Study questions on a minibinder for a Clostridium DUF2383 protein

The target is a DUF2383 domain-containing protein from Clostridium, and the chain shown may be only one domain of it. The binder is a minibinder of 68 residues. Its helix 1 and helix 3 make most of the contact, and a loop after helix 1 adds to it.

Target sequence: MDKKYIVNSLNELLQGIYIDINIFEDYIKHSKNEDVISQISKVRNDYQKHAYRICNIITDLGGNPIEIDNCVDINSYINIDATVIEKELLKKTCEAANNVLNLGCKLISDPNFINRESYTTINLMNKDYQKHINHIERYELYSSSFK

Starting binder sequence: SKKEKELEEAKSKLKAIVDKGFAEQTVTSAEYDEAQKLMAQIQKLAPDDEKIMFALGIIQEMLDDYLQ

Structure prediction before any mutation:
């Protein structure tokens, strides 16, 4: 087992998860739709739970988990018109979730990524994230079509 | 017109159920049954509105997921 490769791969995934948490926090802060805020808050909480599990795996392997304060992509939405922000935030939320899903799928398909606990954790995470993406995308389609 | 008012009232009631179901990721059996009644009413009032019919298809999928 190549512990250094596994730790580095999990930290790359963890970085993606932290970027998504920051995007979800920005959405929650700027959205005017309480029903969407409630759902995005649940998604953010699930991301936090998975980040915690990945941190524990990294630590158990003797690695050092990266910290959440490493990314700053979110500031671009702070000064935008509220009505435009809502639609753009939903779209960005879906894209962010898809990026993490793609990273997880890449890792479980990598023949050099050999760690049973990581594989199990990433498969559970991917199932949860795919479910969240589907819920958000359908709500966006419904909301834009039923008016 | 009375028909247009009836349609908008039904749409508003259905949106309230769907938005709540999305926020909570669940609907009660009573909410589901009420939504089915409203969807049937909307289909009758606006059968040729392609955007509404598309949205009702999505709403049905959402409600079915939330009932569990």
């Amino acid at each position: 087992m190549d512990k250094k490769y596994i730790v580095n791969s999990l930290n790359e995934l963890l970085q993606g998860i932290y970027i998504d948490i920051n995007i979800f926090e920005d959405y929650i802060k700027h959205s005017k739709n309480e029903d969407v805020i409630s759902q995005i808050s649940k998604v953010r909480n699930d991301y936090q739970k998975h980040a915690y599990r990945i941190c524990n795996i990294i630590t158990d392997l003797g690695g050092n988990p990266i910290e959440i304060d490493n990314c700053v992509d979110i500031n671009s939405y702070i000064n935008i018109d509220a009505t435009v922000i809502e639609k753009e935030l939903l779209k960005k939320t879906c894209e962010a979730a898809n990026n993490v899903l793609n990273l997880g799928c890449k890792l479980i398909s990598d023949p050099n990524f050999i760690n049973r606990e990581s594989y199990t954790t990433i498969n559970l995470m991917n199932k949860d994230y795919q479910k969240h993406i589907n819920h958000i995308e359908r709500y966006e389609l419904y909301s834009s079509s039923f008016k | 017109s009375k028909k247009e008012k009836e349609l908008e009232e039904a749409k508003s009631k259905l949106k309230a159920i769907v938005d709540k179901g999305f926020a909570e990721q669940t609907v009660t059996s009573a909410e589901y049954d009420e939504a089915q009644k409203l969807m049937a009413q909307i289909q009758k009032l606006a059968p040729d509105d392609e955007k509404i019919m598309f949205a009702l298809g999505i709403i049905q999928e959402m409600l079915d997921d939330y009932l569990q």

The site lies on two helical stretches of the target. One runs from D35 to K42 and is largely polar. The other runs from H135 to F146 and offers the aromatic residues Y139, Y142 and F146, with the positive charge of R138 among them. In the starting design, the binder's F22 sits between the two stretches, its K11, L14 and K15 lie against target F146, and its D65 pairs with target R138. All structures and outcomes here are computed from modelled interfaces; no experiment has tested them. Each trial edits the parent sequence, meaning the best design so far.

Trial 1. What is the expected binding outcome of A23N together with M62W?
Result: Probably much diminished binding, so the parent sequence stays. In helix 1, A23 packs on target D35 and its backbone H-bonds to S38. N23 H-bonds to S38 through its side chain and its backbone shifts to K42, but the packing on D35 goes. In helix 3, M62 touches target R138, Y139 and Y142, whereas W62 keeps only R138. The bulk of tryptophan may fit poorly there, though the two edits cannot be separated.

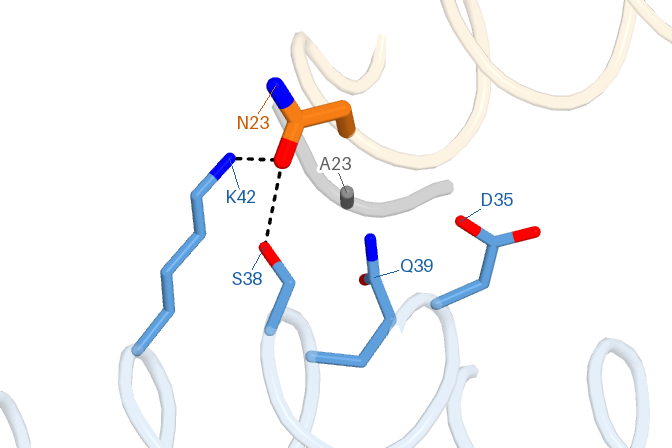
Close-up of A23N, with the old side chain gray, the new one orange and target residues D35, S38, Q39 and K42 blue. The close-ups each come from a single predicted structure, whose polar contacts are dashed; the discussion ignores those that don't recur across predictions.

Trial 2. Tell me if K15E plus D65E compromises binding.
Result: No, predicted binding is about the same, and the parent sequence stays. K15, in helix 1, packs on target F146; E15 does too and also reaches K147, an opposite charge. Nearby, the binder's K11 gains an H-bond to the backbone of F146 and D19 a salt bridge with K147. In helix 3, E65 keeps D65's salt bridge with target R138. The contacts don't explain why these gains bring no predicted benefit.

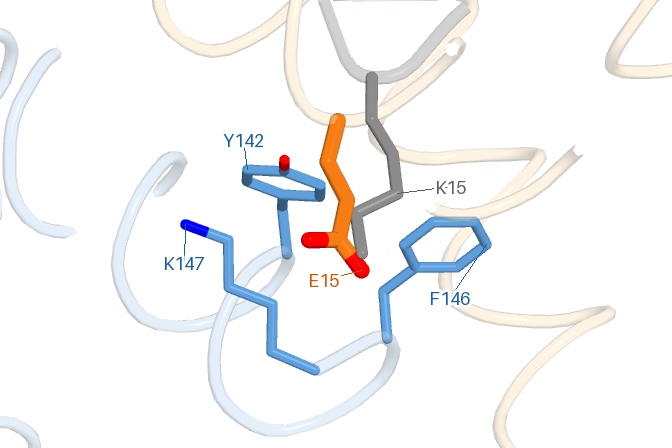
Close-up of K15E with target residues Y142, F146 and K147.

Trial 3. Is V18I with D65E likely to make the binder stickier toward the target?
Result: No, likely about unchanged, so the parent sequence stays. V18 sits in helix 1 against target Y142, and I18 packs on the same residue. E65 again holds the salt bridge with target R138. Both edits preserve the character of the side chain, greasy in one case and negative in the other, which fits the flat outcome.

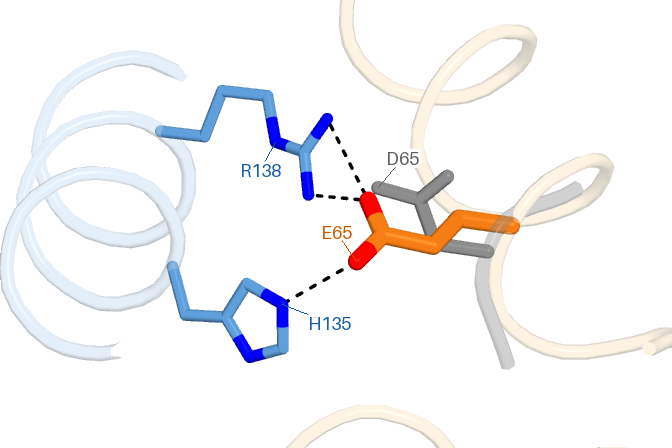
Close-up of D65E with target residues H135 and R138.

Trial 4. Can you please tell me, is the Q25Y, D65N variant better, worse, or the same as the parent sequence for binding the target?
Result: About the same, by prediction, and the parent sequence stays. Q25, in the loop after helix 1, H-bonds to target Q39 and H135 and packs on both. Y25 still packs on both, but its H-bonds go to Q39 and H132. N65 has no charge and loses contact with target R138. The binder's E61 picks up a salt bridge with R138, which may make up for that loss.

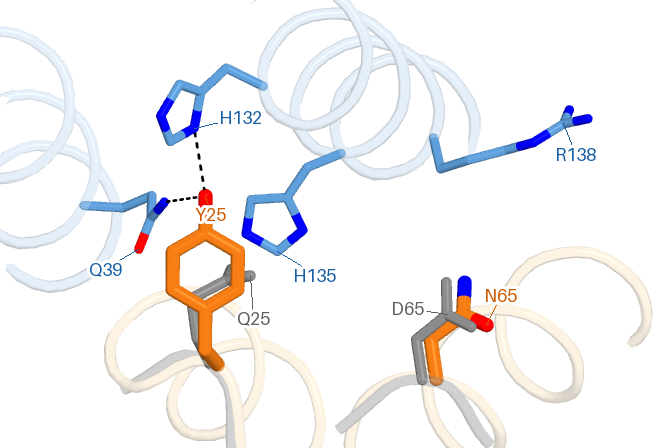
Close-up of Q25Y and D65N with target residues Q39, H132, H135 and R138.

Trial 5. Should I expect V18I with Q25E to boost binding?
Result: Yes, a boost is predicted, and I18 and E25 both enter the parent sequence. I18 packs on target Y142 as V18 does. E25 keeps the H-bond and packing with target Q39 but gives up H135, while the binder's D19 now packs on D35. V18I came out flat beside D65E, so Q25E may matter more here, but no trial isolates it. The contacts alone don't explain the gain.

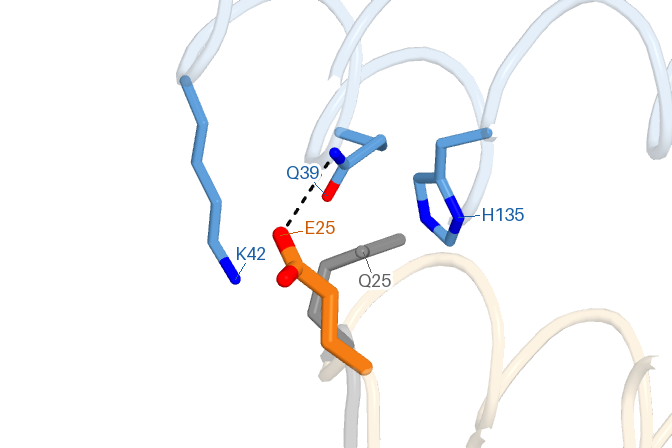
Close-up of Q25E with target residues Q39, K42 and H135.

Trial 6. What is the expected binding outcome of K11L and I42M?
Result: Probably diminished binding; the parent sequence stays. In helix 1, K11 packs on target F146 and its side chain H-bonds to the backbone of K147. L11 keeps the packing but, having no polar group, cannot make the H-bond. In helix 2, I42 packs on F146, and M42 has no steady contact. The binder's L14, F54 and A55 also lose packing at this end of the target, and the blame can't be divided.

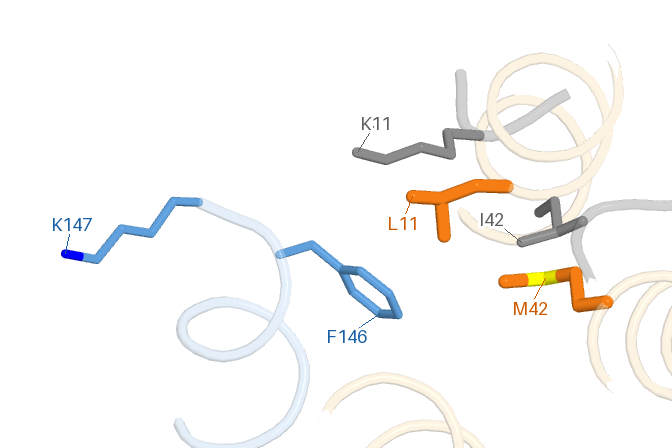
Close-up of K11L and I42M with target residues F146 and K147.

Trial 7. Tell me if A23S plus L56F compromises binding.
Result: Yes, binding is predicted to be compromised, and the parent sequence stays. S23 keeps what A23 has, packing on target D35 and a backbone H-bond to K42. In helix 3, L56 makes only slight contact with target F146, while F56 packs on it properly. The one listed loss is the binder's D19 packing on D35, so the contacts don't really account for the decline.

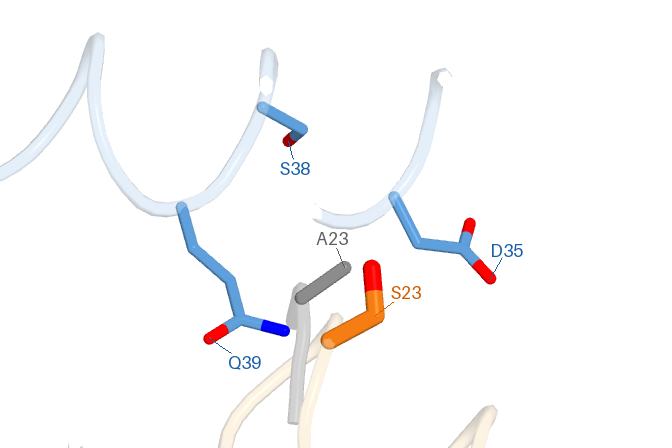
Close-up of A23S with target residues D35, S38 and Q39.

Trial 8. Is F22Y with Y66R likely to make the binder stickier toward the target?
Result: No, likely far less sticky, so the parent sequence stays. F22 packs on target V36, Q39, H135 and Y139, and its backbone H-bonds to H135. Y22 loses V36 and that H-bond. In helix 3, Y66 packs on target H135, but R66 hardly meets it. Tyrosine's added polar group may suit the greasy V36 poorly, though Y66R could share the blame.

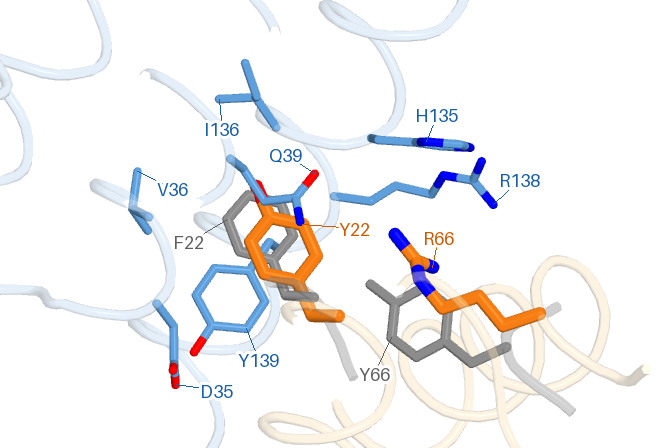
Close-up of F22Y and Y66R with target residues D35, V36, Q39, H135, I136, R138 and Y139.

Trial 9. Can you please tell me, is the I52H, I58M variant better, worse, or the same as the parent sequence for binding the target?
Result: Far worse, by prediction, and the parent sequence stays. Both positions are in helix 3. I52 lies at the edge of the contact, near target S145 and F146, while I58 packs on R138, L141 and Y142. The model can't place the variant on the target with confidence, so there are no new contacts to read and neither edit can be singled out.

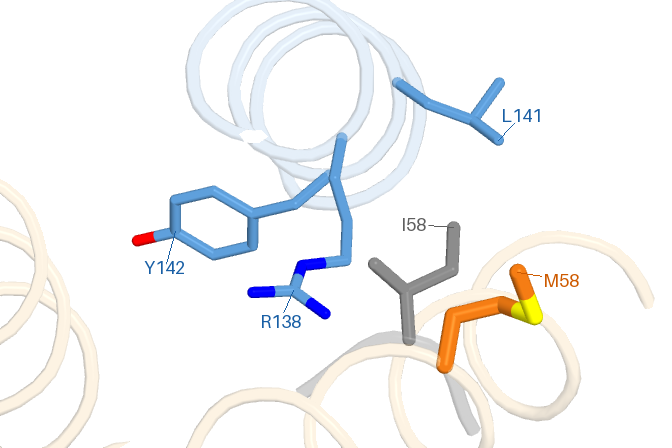
Close-up of I58M, laid onto the earlier design's pose, with target residues R138, L141 and Y142.

Trial 10. Should I expect E24Y with A55E to boost binding?
Result: No, expect a decline; the parent sequence stays. E24, in helix 1, makes only slight contact with target K42, and Y24 makes no steady contact. In helix 3, A55 packs on target S145 and F146; E55 does as well and adds an H-bond to S145. However, the binder's F54 loses S145, and I58 loses R138 and Y142. The larger glutamate may disturb its neighbors.

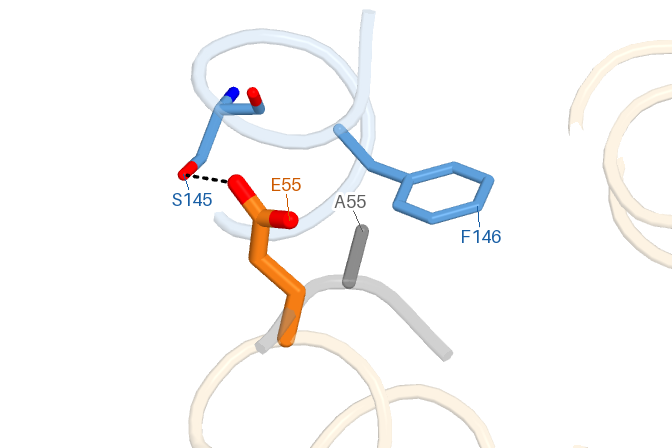
Close-up of A55E with target residues S145 and F146.

Trial 11. What is the expected binding outcome of E25N and F54K?
Result: Probably diminished binding, so the parent sequence stays. E25 H-bonds to target Q39 and packs on it; N25 H-bonds to H135 instead. In helix 3, F54 packs on target L141 and S145, while K54 has no steady contact. Replacing an aromatic ring with a charged chain plausibly hurts beside L141, but the loop edit came along with it.

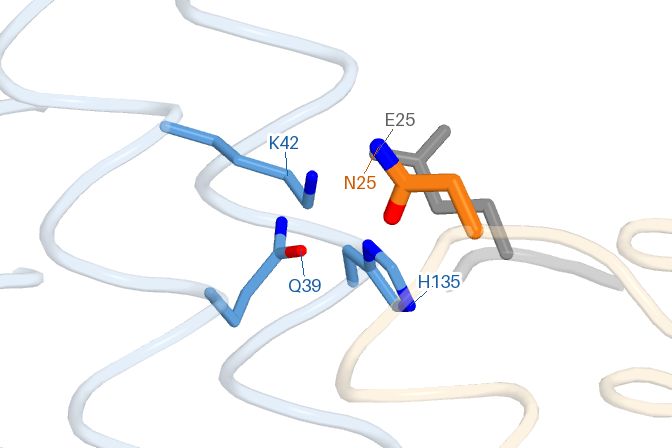
Close-up of E25N with target residues Q39, K42 and H135.

Trial 12. Tell me if I42R plus I52Y compromises binding.
Result: Yes, binding is predicted to be badly compromised, and the parent sequence stays. R42 still packs on target F146, as I42 does, and its side chain adds an H-bond to the backbone of S145. Y52, like I52, makes only slight contact. The binder's F54 loses S145, and A55 loses both S145 and F146. Two bulkier side chains may crowd this end of the interface.

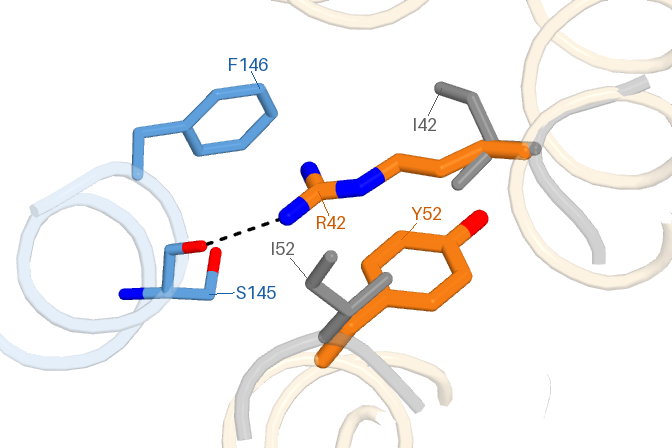
Close-up of I42R and I52Y with target residues S145 and F146.

Trial 13. Is K15E with D65E likely to make the binder stickier toward the target?
Result: Yes, likely stickier, and E15 and E65 both enter the parent sequence. E15 packs on target F146 and K147, where K15 meets only F146. The binder's K11 H-bonds to the backbone of F146, D19 forms a salt bridge with K147, and E25 now packs on H135. E65 keeps the salt bridge with R138. Negative charge plausibly suits K147, yet the same pair made little difference before I18 and E25 were present, so the setting seems to matter.

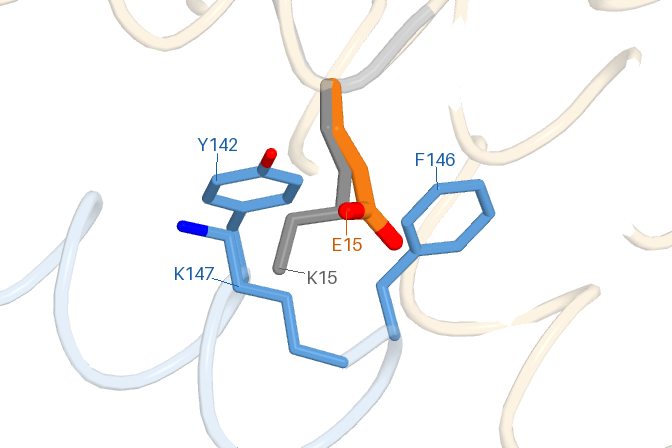
Close-up of K15E with target residues Y142, F146 and K147.

Trial 14. Can you please tell me, is the E15D, F22L variant better, worse, or the same as the parent sequence for binding the target?
Result: Far worse, by prediction; the parent sequence stays. E15 packs on target F146 and K147, and F22 on V36, Q39, H135, I136 and Y139. The variant has no trustworthy modelled placement, so its contacts can't be compared. Aspartate is shorter than glutamate and leucine lacks an aromatic ring; either change could contribute.

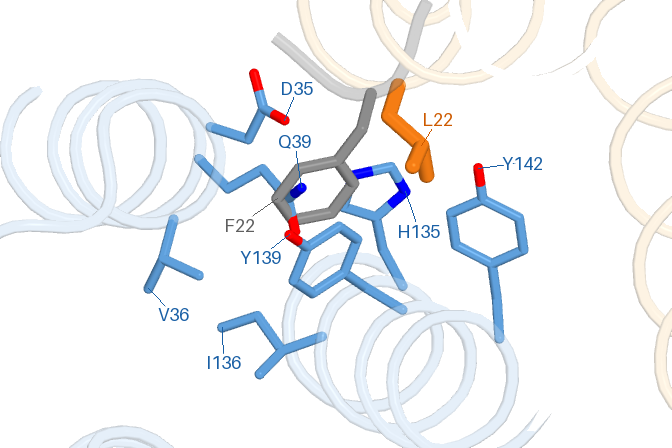
Close-up of F22L with target residues D35, V36, Q39, H135, I136, Y139 and Y142.

Trial 15. Should I expect M53Q with I58K to boost binding?
Result: Yes, a boost is predicted, and Q53 and K58 both enter the parent sequence. Position 53, in helix 3, has no steady target contact before or after. I58 packs on target R138 and Y142; K58 packs on both and on L141. The binder's K51, F54 and A55 also gain packing, on S145, L141 and Y142 in turn. Lysine's long carbon chain can pack even though its end is charged, but the contacts don't explain why a positive charge is tolerated beside R138.

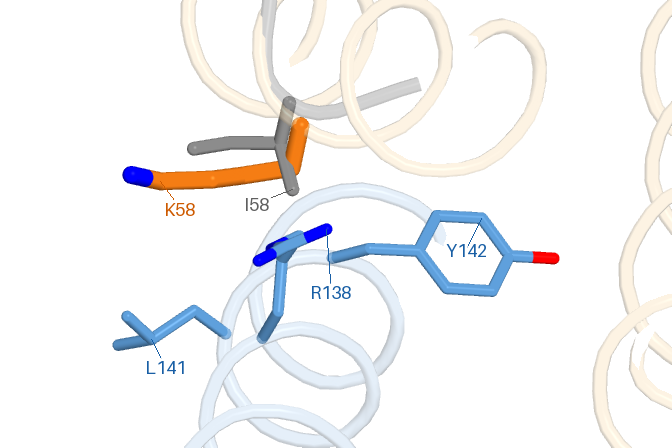
Close-up of I58K with target residues R138, L141 and Y142.

Trial 16. What is the expected binding outcome of K11I and F22M?
Result: Probably much diminished binding, so the parent sequence stays. K11 packs on target F146 and its side chain H-bonds to that residue's backbone, which isoleucine cannot do. F22 holds its broad contact with V36, Q39, H135, I136 and Y139, and methionine is not aromatic. The variant's position on the target is too uncertain to show which edit matters more.

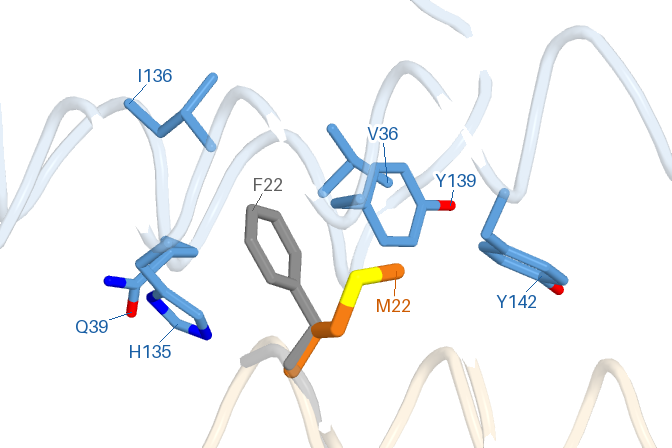
Close-up of F22M, laid onto the earlier design's pose, with target residues V36, Q39, H135, I136, Y139 and Y142.

Trial 17. Tell me if K11R plus K58A compromises binding.
Result: Yes, binding is predicted to be badly compromised, and the parent sequence stays. R11 keeps both the packing on target F146 and the H-bond to its backbone. K58 packs on R138, L141 and Y142, but A58 reaches only L141. The binder's D19 also loses its H-bond to N33 and its packing on D35 and Y139. Alanine's small size is a likely factor, though K11R is not cleared.

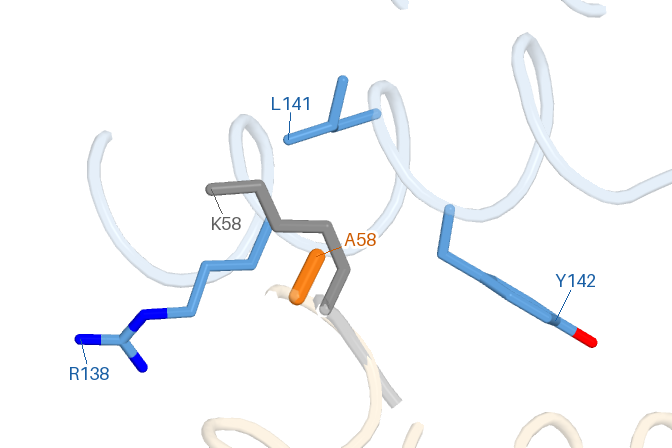
Close-up of K58A with target residues R138, L141 and Y142.

Trial 18. Is K11F with I59V likely to make the binder stickier toward the target?
Result: No, likely far less sticky, and the parent sequence stays. F11 still packs on target F146 but loses K11's H-bond to the backbone there. In helix 3, I59 packs on Y142 and F146, while the smaller V59 keeps only Y142. The binder's E15 and D19 both lose their contacts with K147, and I42 loses F146. The damage gathers around the end of the target chain, but the two edits share it.

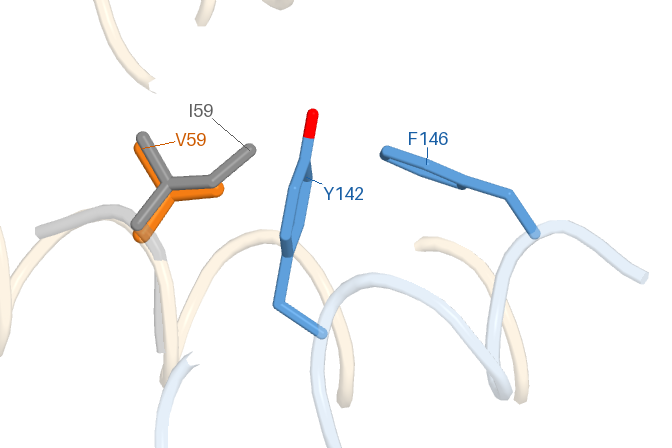
Close-up of I59V with target residues Y142 and F146.

The best design overall is therefore the parent sequence left by trial 15. It carries K15E, V18I, Q25E, M53Q, I58K and D65E, and is predicted to bind far better than the starting design.

Final binder sequence: SKKEKELEEAKSKLEAIIDKGFAEETVTSAEYDEAQKLMAQIQKLAPDDEKIQFALGKIQEMLDEYLQ

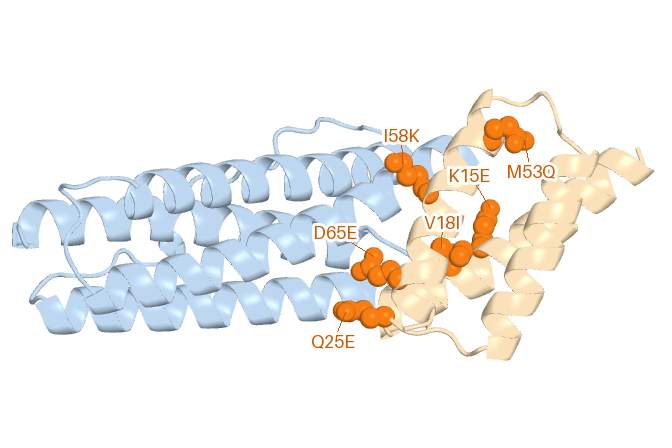
The whole final complex, with the target pale blue, the binder pale orange and the side chains that differ from the start as orange spheres.

What does this target want from a binder? The predictions favor an aromatic phenylalanine at 22, set among target V36, Q39, H135, I136 and Y139; tyrosine, leucine and methionine all came out far worse there, each alongside another edit. At 11 they favor lysine, which both packs on target F146 and H-bonds to the backbone nearby. Greasy replacements did worse, and so did arginine despite keeping the contacts, again always in pairs.

Negative side chains look suitable at 15, near target K147, and at 65, facing R138. Glutamate serves at both, although its benefit at 15 depended on the setting, and losing the charge at 65 was tolerated once. In the loop, glutamate at 25 is favored, with target Q39 as its steady partner. At 58, a long side chain that lies along R138, L141 and Y142 seems to help: lysine did well and alanine poorly.

Around target Y142, S145 and F146, the safer choice is to keep I42, F54, A55 and I59, since every variant that changed one of them fell. The same holds for A23, M62 and Y66. The predictions advise against trimming or enlarging these side chains, or putting a charge in place of a greasy one, without checking what the neighbors lose. A new H-bond or extra packing did not guarantee a better design. Because the edits came in pairs, these remain leanings rather than proven rules.